# Designing an antibody against a streptococcal YCII-related protein

The target was a YCII-related domain-containing protein from Streptococcus.

Target sequence: MNDNAKKMAEKPIETNAFLISTQLKNVEISPEILEKEYEVSNRWHEEGLIENLFARVENDALGGGILVMRVKTLEEAEARMSELPLAPYFEKIDYEAIDKIY

Starting antibody Fv, numbered sequentially along each chain: VH: QVQLVQSGAEVRKPGASVTVSCKTSGYTFTSNGIVWVRQAPGQGLEWMGVIYIFGDEKYFAQKFKGRVTLTRDTSTSTVFMELSSLRSDDTAIYYCARREPVKGRYSSGSLLAFWGQGTLVTVSS VL: DIVMTQSPLSLPVTPGEAASISCRSSQSVESFLGYKFLDWYLQKPGQSPQLLIYLASNRATGVPHRFSGSGSGTEFTLKISRVEAEDVGVYYCMQSFKGYTFGQGTKVEIK

Here is the predicted structure of the unmutated complex.
């Protein structure tokens, strides 16, 4: 085991972010609402709140999103997700507590 | 079978308002938006506005802003178009049509494969 | 607003001959992904409009193969390879890239 791997194995794991996965309802979403959604997610990225945003692909179309949010509690993650213009359009939101290794 | 059935012909005087209904069947009402198009006698087709049913979002052609109101009643699967401050040049056949998004559940573009039968609105002094 | 200009506005044809209708937009109706938001509709006498061609070149369900669409950017064409009596009516192009705008219509009739 090299020194870097040993140091990594010794670090405690704790909740420092959430992996958040969404699935959209099967209803039409206006281009205007989607534009507002990306305005919020772009701002979150610029602020360092989220690391990335992936589009879920369902039948060659948008099925939802996957993102990593830098908050320490589920309550905080849920509060921020409720701010999204697409919040009423989510069929399902899954939250998983995670810690970034690198 | 997708169907859009519109209310019957209307006669109004200038300055009044009119409401045309569009009752849908054969699909999940909240899944698709509804577009409104009119056609004056001997003239072409003219877009008036669109309502996205689930989110109750409405967007209008510039010409009709402030005069057109779009509403929906999910319990009856019906969309309503109200045109106010009627003028004689508002005499037309009014159509509803269901949006078919080009890609998935969102798109700037849409094709209109399902149309109502049309409603004649006559505005005369 | 995007203005759609059709030509000709009136098109008398002899049955069995080809017909061609052009549609020009005041700005591109093509997305950065290459979707051409240009459709063609036929309104037969006394009827609601019916979809013929979507995304510039795709035939709607049940539309005969004598109808074809082509074009890109700002220039689009609808062709009918051999006009039949049932093809009489007014043909409209429509863009759906920004709002919805119809061309003025092209009346096709048998001469």
């Amino acid at each position: 085991m090299n020194d870097n791997a040993k140091k990594m194995a010794e670090k405690p794991i704790e909740t420092n972010a959430f992996l958040i996965s969404t699935q959209l309802k099967n209803v039409e979403i206006s281009p205007e609402i989607l534009e507002k959604e990306y305005e919020v997610s772009n701002r979150w990225h610029e602020e360092g709140l989220i690391e990335n945003l992936f589009a879920r692909v369902e039948n060659d179309a948008l099925g939802g999103g996957i993102l990593v949010m830098r908050v320490k509690t589920l309550e905080e993650a849920e509060a921020r997700m409720s701010e999204l213009p697409l919040a009423p359009y989510f069929e399902k939101i899954d939250y998983e507590a995670i810690d970034k290794i690198y | 079978q997708v169907q859009l059935v519109q209310s019957g012909a209307e006669v109004r005087k200038p300055g009044a308002s009119v409401t045309v209904s569009c009752k849908t069947s054969g699909y999940t009402f909240t899944s698709n938006g509804i577009v409104w198009v009119r056609q004056a006698p001997g003239q072409g087709l003219e877009w008036m506005g669109v309502i996205y049913i689930f989110g109750d979002e409405k967007y209008f052609a510039q010409k009709f802003k402030g005069r057109v109101t779009l509403t929906r009643d999910t319990s009856t699967s019906t969309v309503f178009m109200e045109l106010s401050s009627l003028r004689s040049d508002d005499t037309a056949i009014y159509y509803c049509a269901r949006r078919e998004p080009v890609k998935g559940r969102y798109s700037s573009g849409s094709l209109l494969a399902f149309w109502g039968q049309g409603t004649l609105v006559t505005v005369s002094s | 607003d995007i203005v759609m200009t059709q030509s000709p506005l009136s098109l008398p044809v002899t049955p069995g001959e080809a017909a061609s209708i052009s549609c020009r937009s005041s700005q591109s109706v093509e997305s950065f992904l290459g979707y051409k938001f240009l459709d063609w509709y036929l309104q037969k006498p006394g009827q609601s409009p019916q979809l013929l061609i979507y995304l510039a070149s795709n035939r709607a369900t049940g539309v005969p193969h004598r109808f074809s669409g082509s074009g890109s950017g700002t220039e689009f064409t609808l062709k009918i390879s051999r006009v039949e009596a049932e093809d009489v009516g007014v043909y409209y192009c429509m863009q759906s890239f920004k709002g919805y705008t119809f061309g003025q219509g092209t009346k096709v009739e048998i001469k």

Every structure and change in binding described here was predicted, not measured.

## Design 1

The first design combined heavy p.Phe54Met and p.Lys103Phe. Phe54, in CDR-H2, had rested against target Lys25, Val27, Pro88 and Tyr89. Lys103, in CDR-H3, had touched target Ala61 and hydrogen-bonded to the Asp60 backbone.

From what the model said, the pair likely diminished binding greatly. No reliable pose emerged, so contacts could not explain the loss.

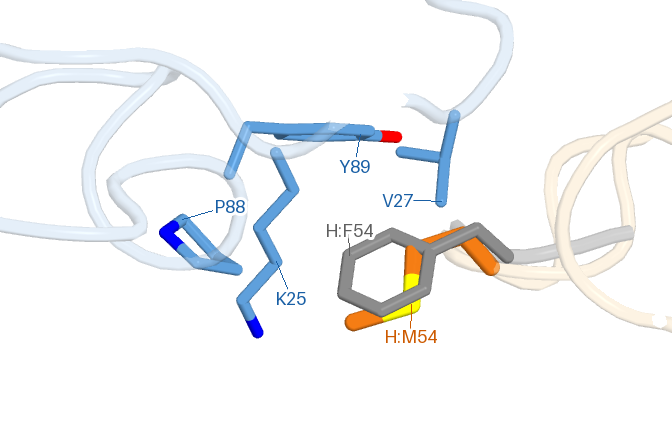
Heavy p.Phe54Met, with the old side chain in gray, the new one in orange, and target Lys25, Val27, Pro88 and Tyr89 in blue. Each close-up shows one of several predicted models, with close polar atoms joined by dashes; the text follows the consensus of the predictions, so the two can differ.

## Design 2

Heavy p.Thr30Glu and p.Ser31Gln changed CDR-H1. Thr30 had grazed target Val27, while Ser31 had shared a backbone hydrogen bond with target Glu28.

Given these substitutions, the model expected improved binding, and this design became the incumbent, the base for further changes. Gln31 kept the backbone bond and reached target Asn26, while Glu30 stayed peripheral. Heavy Tyr106 also traded target Leu62 for Pro31. Glutamine's longer reach may have helped, though neither substitution was tested alone.

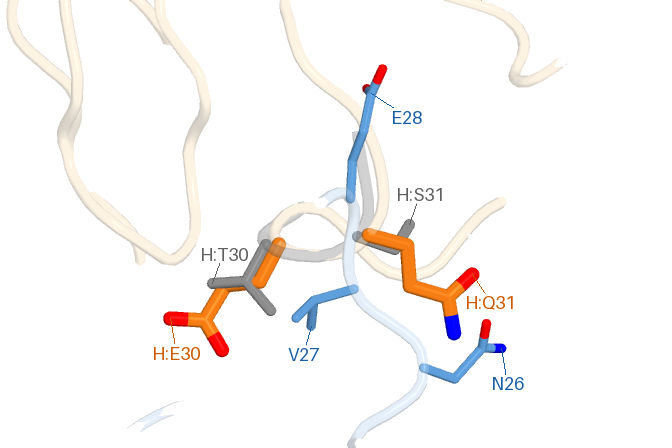
Heavy p.Ser31Gln and p.Thr30Glu beside target Asn26, Val27 and Glu28.

## Design 3

Heavy p.Tyr52Val and p.Tyr59Asn replaced aromatic rings in CDR-H2. Tyr52 had lain against target Glu28, Ser30 and Pro31, and Tyr59 against target Ser30 and Glu32.

The predicted call was far worse than the incumbent. The antibody could not be placed with confidence, leaving only the conjecture that smaller side chains covered this stretch poorly.

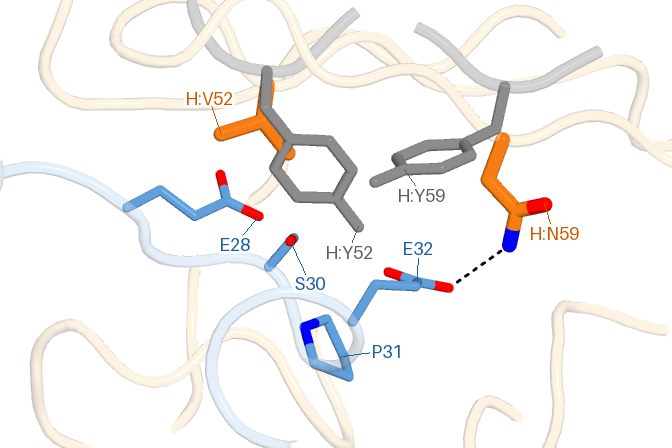
Heavy p.Tyr52Val and p.Tyr59Asn with target Glu28, Ser30, Pro31 and Glu32.

## Design 4

Heavy p.Phe54Lys put a charge where the ring had met target Lys25, Val27, Pro88 and Tyr89. Heavy p.Ser108Ile changed a CDR-H3 residue that had skimmed target Pro31.

According to the model, binding likely fell sharply. Lys54 lost Pro88 and sat near the similarly charged Lys25, while Ile108 remained marginal. Repulsion and poorer packing probably outweighed a new hydrogen bond from heavy Glu57 to target Tyr89.

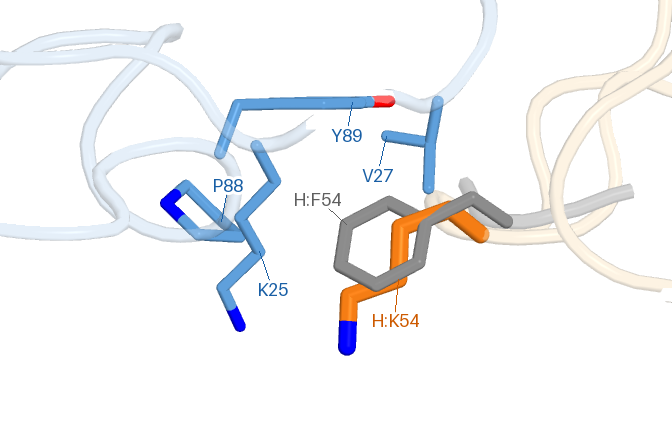
Heavy p.Phe54Lys among target Lys25, Val27, Pro88 and Tyr89.

## Design 5

Heavy p.Phe54Tyr added a hydroxyl to the ring beside target Pro88, and heavy p.Tyr59Lys replaced the ring against target Ser30 and Glu32.

With both in place, the model expected diminished binding. Tyr54 hydrogen-bonded to the Pro88 backbone and Lys59 formed a salt bridge with Glu32, but heavy Glu57 lost its hydrogen bond to Ser30. Polar contacts must compete with water, so the new ones may not have repaid the lost packing.

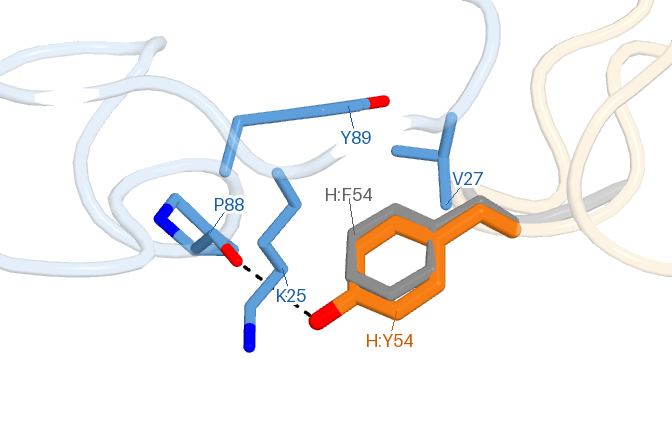
Heavy p.Phe54Tyr with target Lys25, Val27, Pro88 and Tyr89.

## Design 6

Heavy p.Glu30Ile came with p.Arg105Met. Glu30 had only brushed target Val27 and Glu28. Arg105, in CDR-H3, had lain along target Leu24 through Val27 and Ile29, hydrogen-bonded to the target backbone, and formed a salt bridge with target Glu58.

The computed call was about the same, so the incumbent stayed. Met105 merely grazed target Asp60 and Ala61, while Ile30 settled against Val27. Either that packing offset the loss, or the arginine contributed less than its contacts suggested.

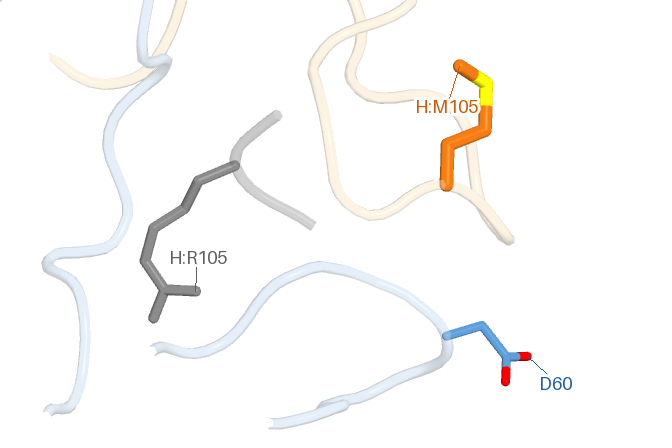
Heavy p.Arg105Met near target Asp60, with the old binder laid onto the new pose.

## Design 7

Heavy p.Glu57Asp shortened a CDR-H2 residue that had hydrogen-bonded to target Ser30 and touched Ile33. Heavy p.Tyr106Gln replaced a CDR-H3 ring lying against target Pro31 and Leu34.

The model indicated that the pair likely enhanced binding, and both were carried forward. Asp57 kept Ile33 and hydrogen-bonded to target Tyr89, Gln106 met target Leu62, and heavy Lys103 gained a salt bridge with target Asp60. The smaller residues perhaps let the loops settle better, though their shares could not be separated.

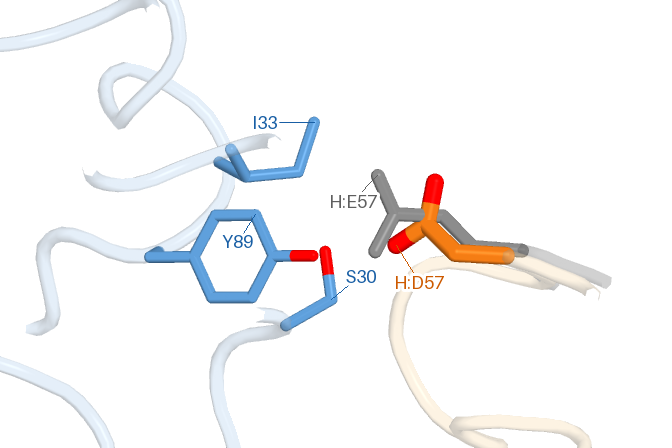
Heavy p.Glu57Asp with target Ser30, Ile33 and Tyr89.

## Design 8

Heavy p.Phe54Pro replaced the ring between target Lys25, Val27, Pro88 and Tyr89. Heavy p.Lys103Ser shortened the residue bonded to target Asp60.

Given this pair, the model expected much weaker binding. It found no trustworthy pose, so the cause stayed uncertain, although the same positions had fared badly together in design 1.

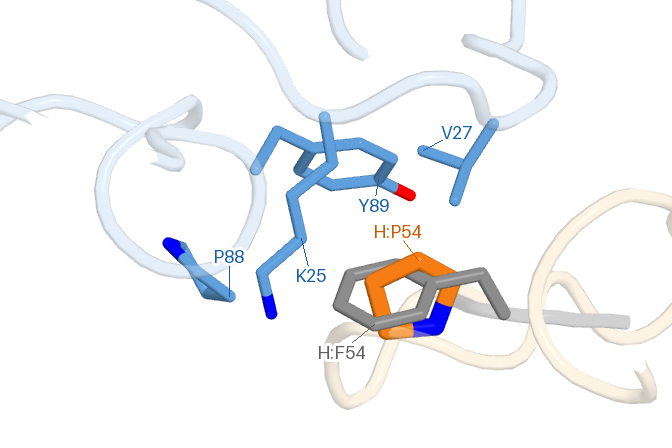
Heavy p.Phe54Pro with target Lys25, Val27, Pro88 and Tyr89.

## Design 9

Heavy p.Gly33Ala accompanied p.Arg105Tyr. The backbone of Gly33, in CDR-H1, had hydrogen-bonded to target Glu28. Arg105 had engaged target Leu24, Lys25, Ile29, Glu58 and Leu62.

The model's call was no real difference, and the incumbent remained. Ala33 preserved the backbone bond, while Tyr105 found no lasting partner. New hydrogen bonds from heavy Gly104 to target Asp60 and from heavy Gln106 to target Tyr38 suggested that CDR-H3 compensated by rearranging.

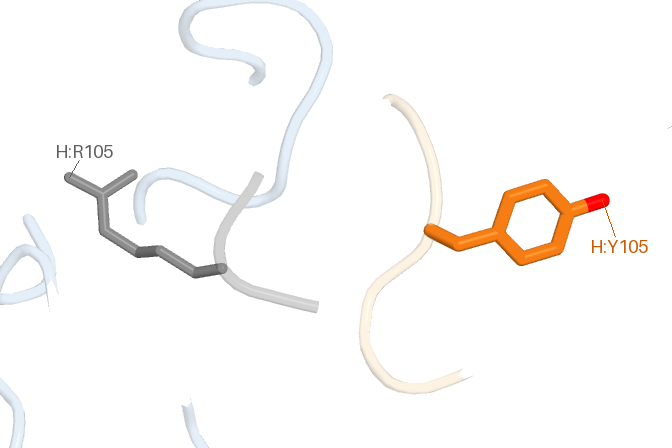
Heavy p.Arg105Tyr, with the old binder laid onto the new pose and no target residue near enough to draw.

## Design 10

Heavy p.Asn32Arg lengthened a CDR-H1 residue at the edge of target Glu28. Heavy p.Lys103Ile replaced the lysine that had paired with target Asp60.

From the model's account, binding likely diminished. Arg32 leaned on Glu28 without forming a salt bridge, Ile103 made no stable contact, and heavy Arg105 stopped packing against target Ile29. The loss may have reflected a disturbed CDR-H3, a poorly accommodated Arg32, or both.

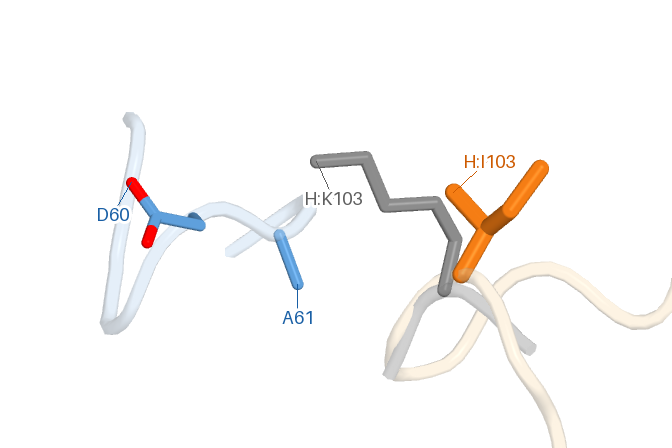
Heavy p.Lys103Ile beside target Asp60 and Ala61.

## Design 11

Heavy p.Gly33Arg added a long side chain where only backbone had bonded to target Glu28. Heavy p.Arg105Leu replaced the partner of target Glu58 and the nearby backbone.

For this combination, the model expected greatly diminished binding. Arg33 gained a salt bridge with Glu28, but heavy Pro101 lost that same residue, heavy Lys103 lost its bonds to target Asp60, and Leu105 hardly reached target Ala61. Since other designs had tolerated losing Arg105, crowding by Arg33 was a plausible but unproven cause.

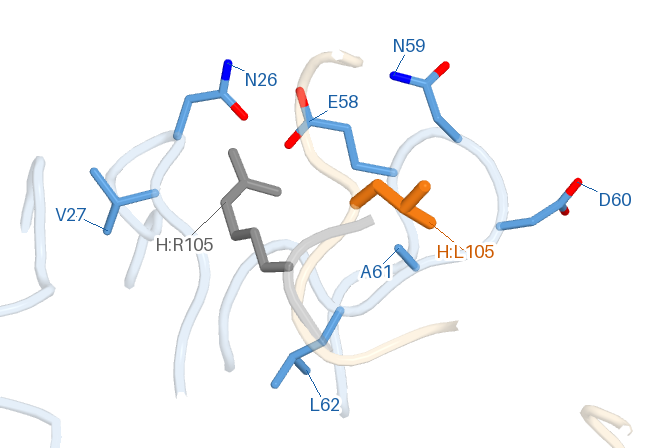
Heavy p.Arg105Leu with target Asn26, Val27 and Glu58 through Leu62.

## Design 12

Heavy p.Glu30Ala trimmed a residue in faint contact with target Val27. Heavy p.Pro101Ile replaced the CDR-H3 proline resting on target Glu28.

The predicted call was far worse. Both new residues kept those contacts, but heavy Lys103 lost its bonds to target Asp60, and heavy Arg105 its packing against target Ile29. Proline restricts the backbone, so it may have held the loop in a useful shape.

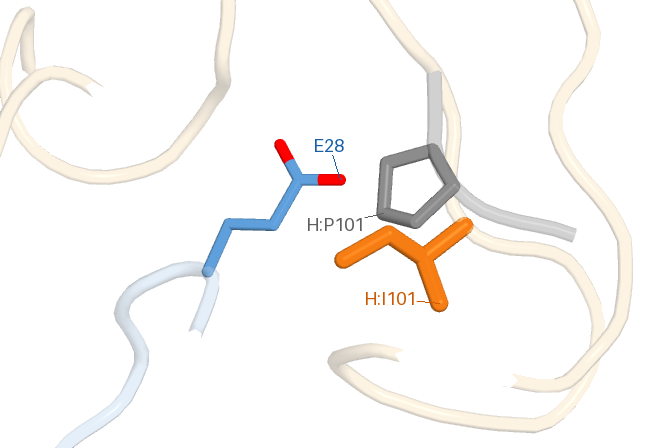
Heavy p.Pro101Ile beside target Glu28.

## Design 13

Heavy p.Phe54Pro returned, now with heavy p.Leu111Trp in CDR-H3. Phe54 had contacted target Lys25, Val27, Pro88 and Tyr89, whereas Leu111 had no regular target partner.

By the model's estimate, binding likely dropped steeply. Pro54 retained only Val27 and Tyr89, and Trp111 added no contact. Heavy Tyr52 also lost target Pro31, and heavy Lys103 its bonds to target Asp60. Proline probably could not fill the phenyl ring's space, although the bulky tryptophan could also have shifted the loops.

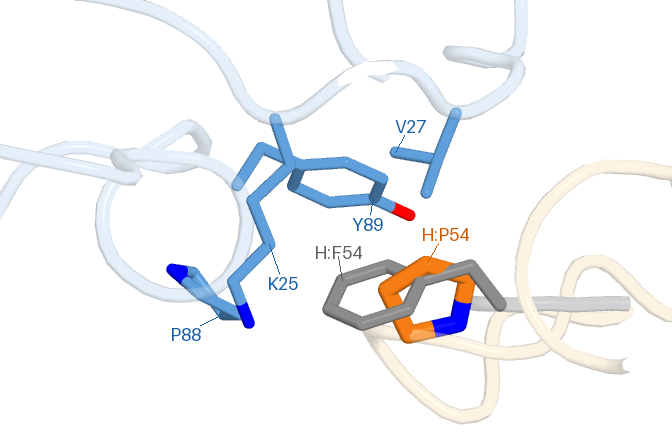
Heavy p.Phe54Pro among target Lys25, Val27, Pro88 and Tyr89.

## Design 14

Light p.Ser31Asp and p.Leu33Ser changed CDR-L1, where neither residue had consistently touched the target.

Given these substitutions, the model expected improved binding, making this the new incumbent. Neither new residue engaged the target, while heavy Asp57 lost its hydrogen bond to target Tyr89 and heavy Lys103 its bonds to target Asp60. The contacts did not explain the gain, which may have been indirect.

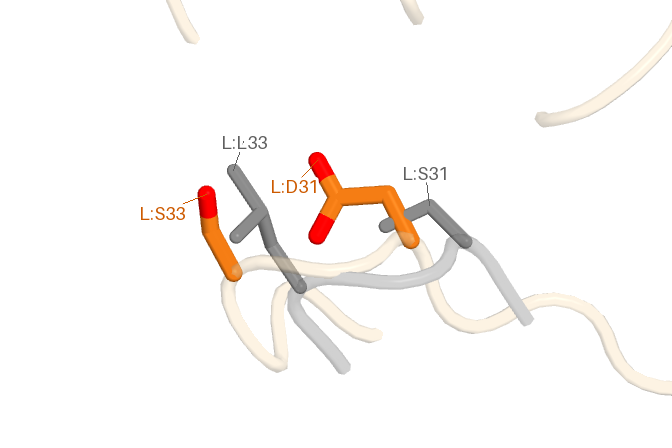
Light p.Ser31Asp and p.Leu33Ser, with no target residue close enough to draw.

## Design 15

Heavy p.Gly33Pro and p.Arg99Phe both altered partners of target Glu28. Gly33 had offered it a backbone hydrogen bond, and Arg99, in CDR-H3, a salt bridge.

The computed call was worse, and the incumbent stood. Both new residues pressed against Glu28 without those bonds, and heavy Arg105 and Ser107 lost their backbone pairing with target Ile29. Proline has no backbone NH and phenylalanine no charge, so the glutamate was probably left short of polar partners.

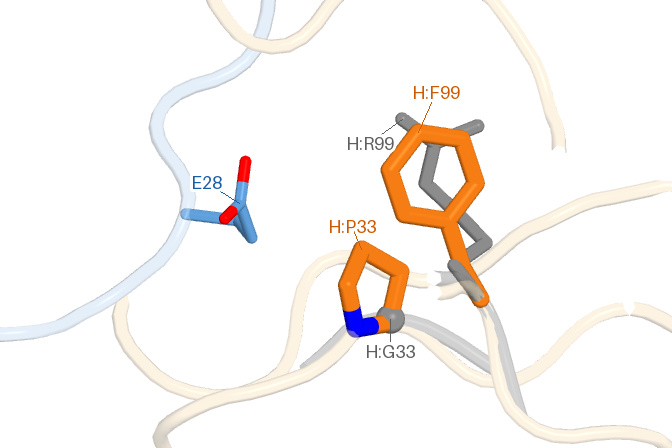
Heavy p.Arg99Phe and p.Gly33Pro around target Glu28.

## The final design

Design 14 was the best overall, with predicted binding far better than the starting antibody's. It carried heavy p.Thr30Glu, p.Ser31Gln, p.Glu57Asp and p.Tyr106Gln, plus light p.Ser31Asp and p.Leu33Ser.

Final sequence: VH: QVQLVQSGAEVRKPGASVTVSCKTSGYTFEQNGIVWVRQAPGQGLEWMGVIYIFGDDKYFAQKFKGRVTLTRDTSTSTVFMELSSLRSDDTAIYYCARREPVKGRQSSGSLLAFWGQGTLVTVSS VL: DIVMTQSPLSLPVTPGEAASISCRSSQSVEDFSGYKFLDWYLQKPGQSPQLLIYLASNRATGVPHRFSGSGSGTEFTLKISRVEAEDVGVYYCMQSFKGYTFGQGTKVEIK

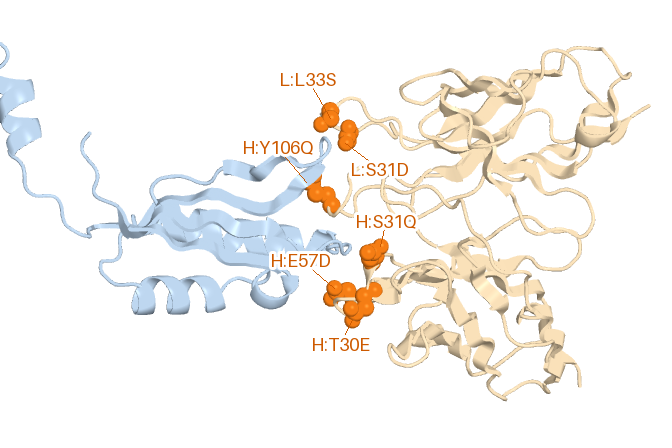
The final complex, with the target in pale blue, the binder in pale orange, and side chains that differ from the start as orange spheres.

## What this target wanted

The predictions favored a heavy chain gripping the target from Leu24 to Leu34, centered on Glu28. That glutamate was met by a positive charge at heavy 99, a small residue with a free backbone NH at heavy 33, packing from heavy Pro101, and hydrogen bonds from heavy Gln31 and Ser107.

They also favored aromatic rings in CDR-H2: heavy Tyr52 and Tyr59 around target Ser30, and heavy Phe54 against target Lys25, Val27, Pro88 and Tyr89. Every design that replaced Phe54 fared worse, even with tyrosine, though each carried a second substitution.

In CDR-H3, contacts were an imperfect guide. The well-connected heavy Arg105 gave way to methionine or tyrosine in designs with little predicted change. Every design replacing heavy Lys103 lost ground, yet the best kept that lysine without its bonds to target Asp60.

The predicted gains came from pairs of polar substitutions around this core: longer side chains at heavy 30 and 31, smaller ones at heavy 57 and 106, and aspartate and serine at light 31 and 33. The predictions argued against removing the CDR-H2 rings, placing a positive charge beside target Lys25, and crowding target Glu28 or stripping away its polar partners.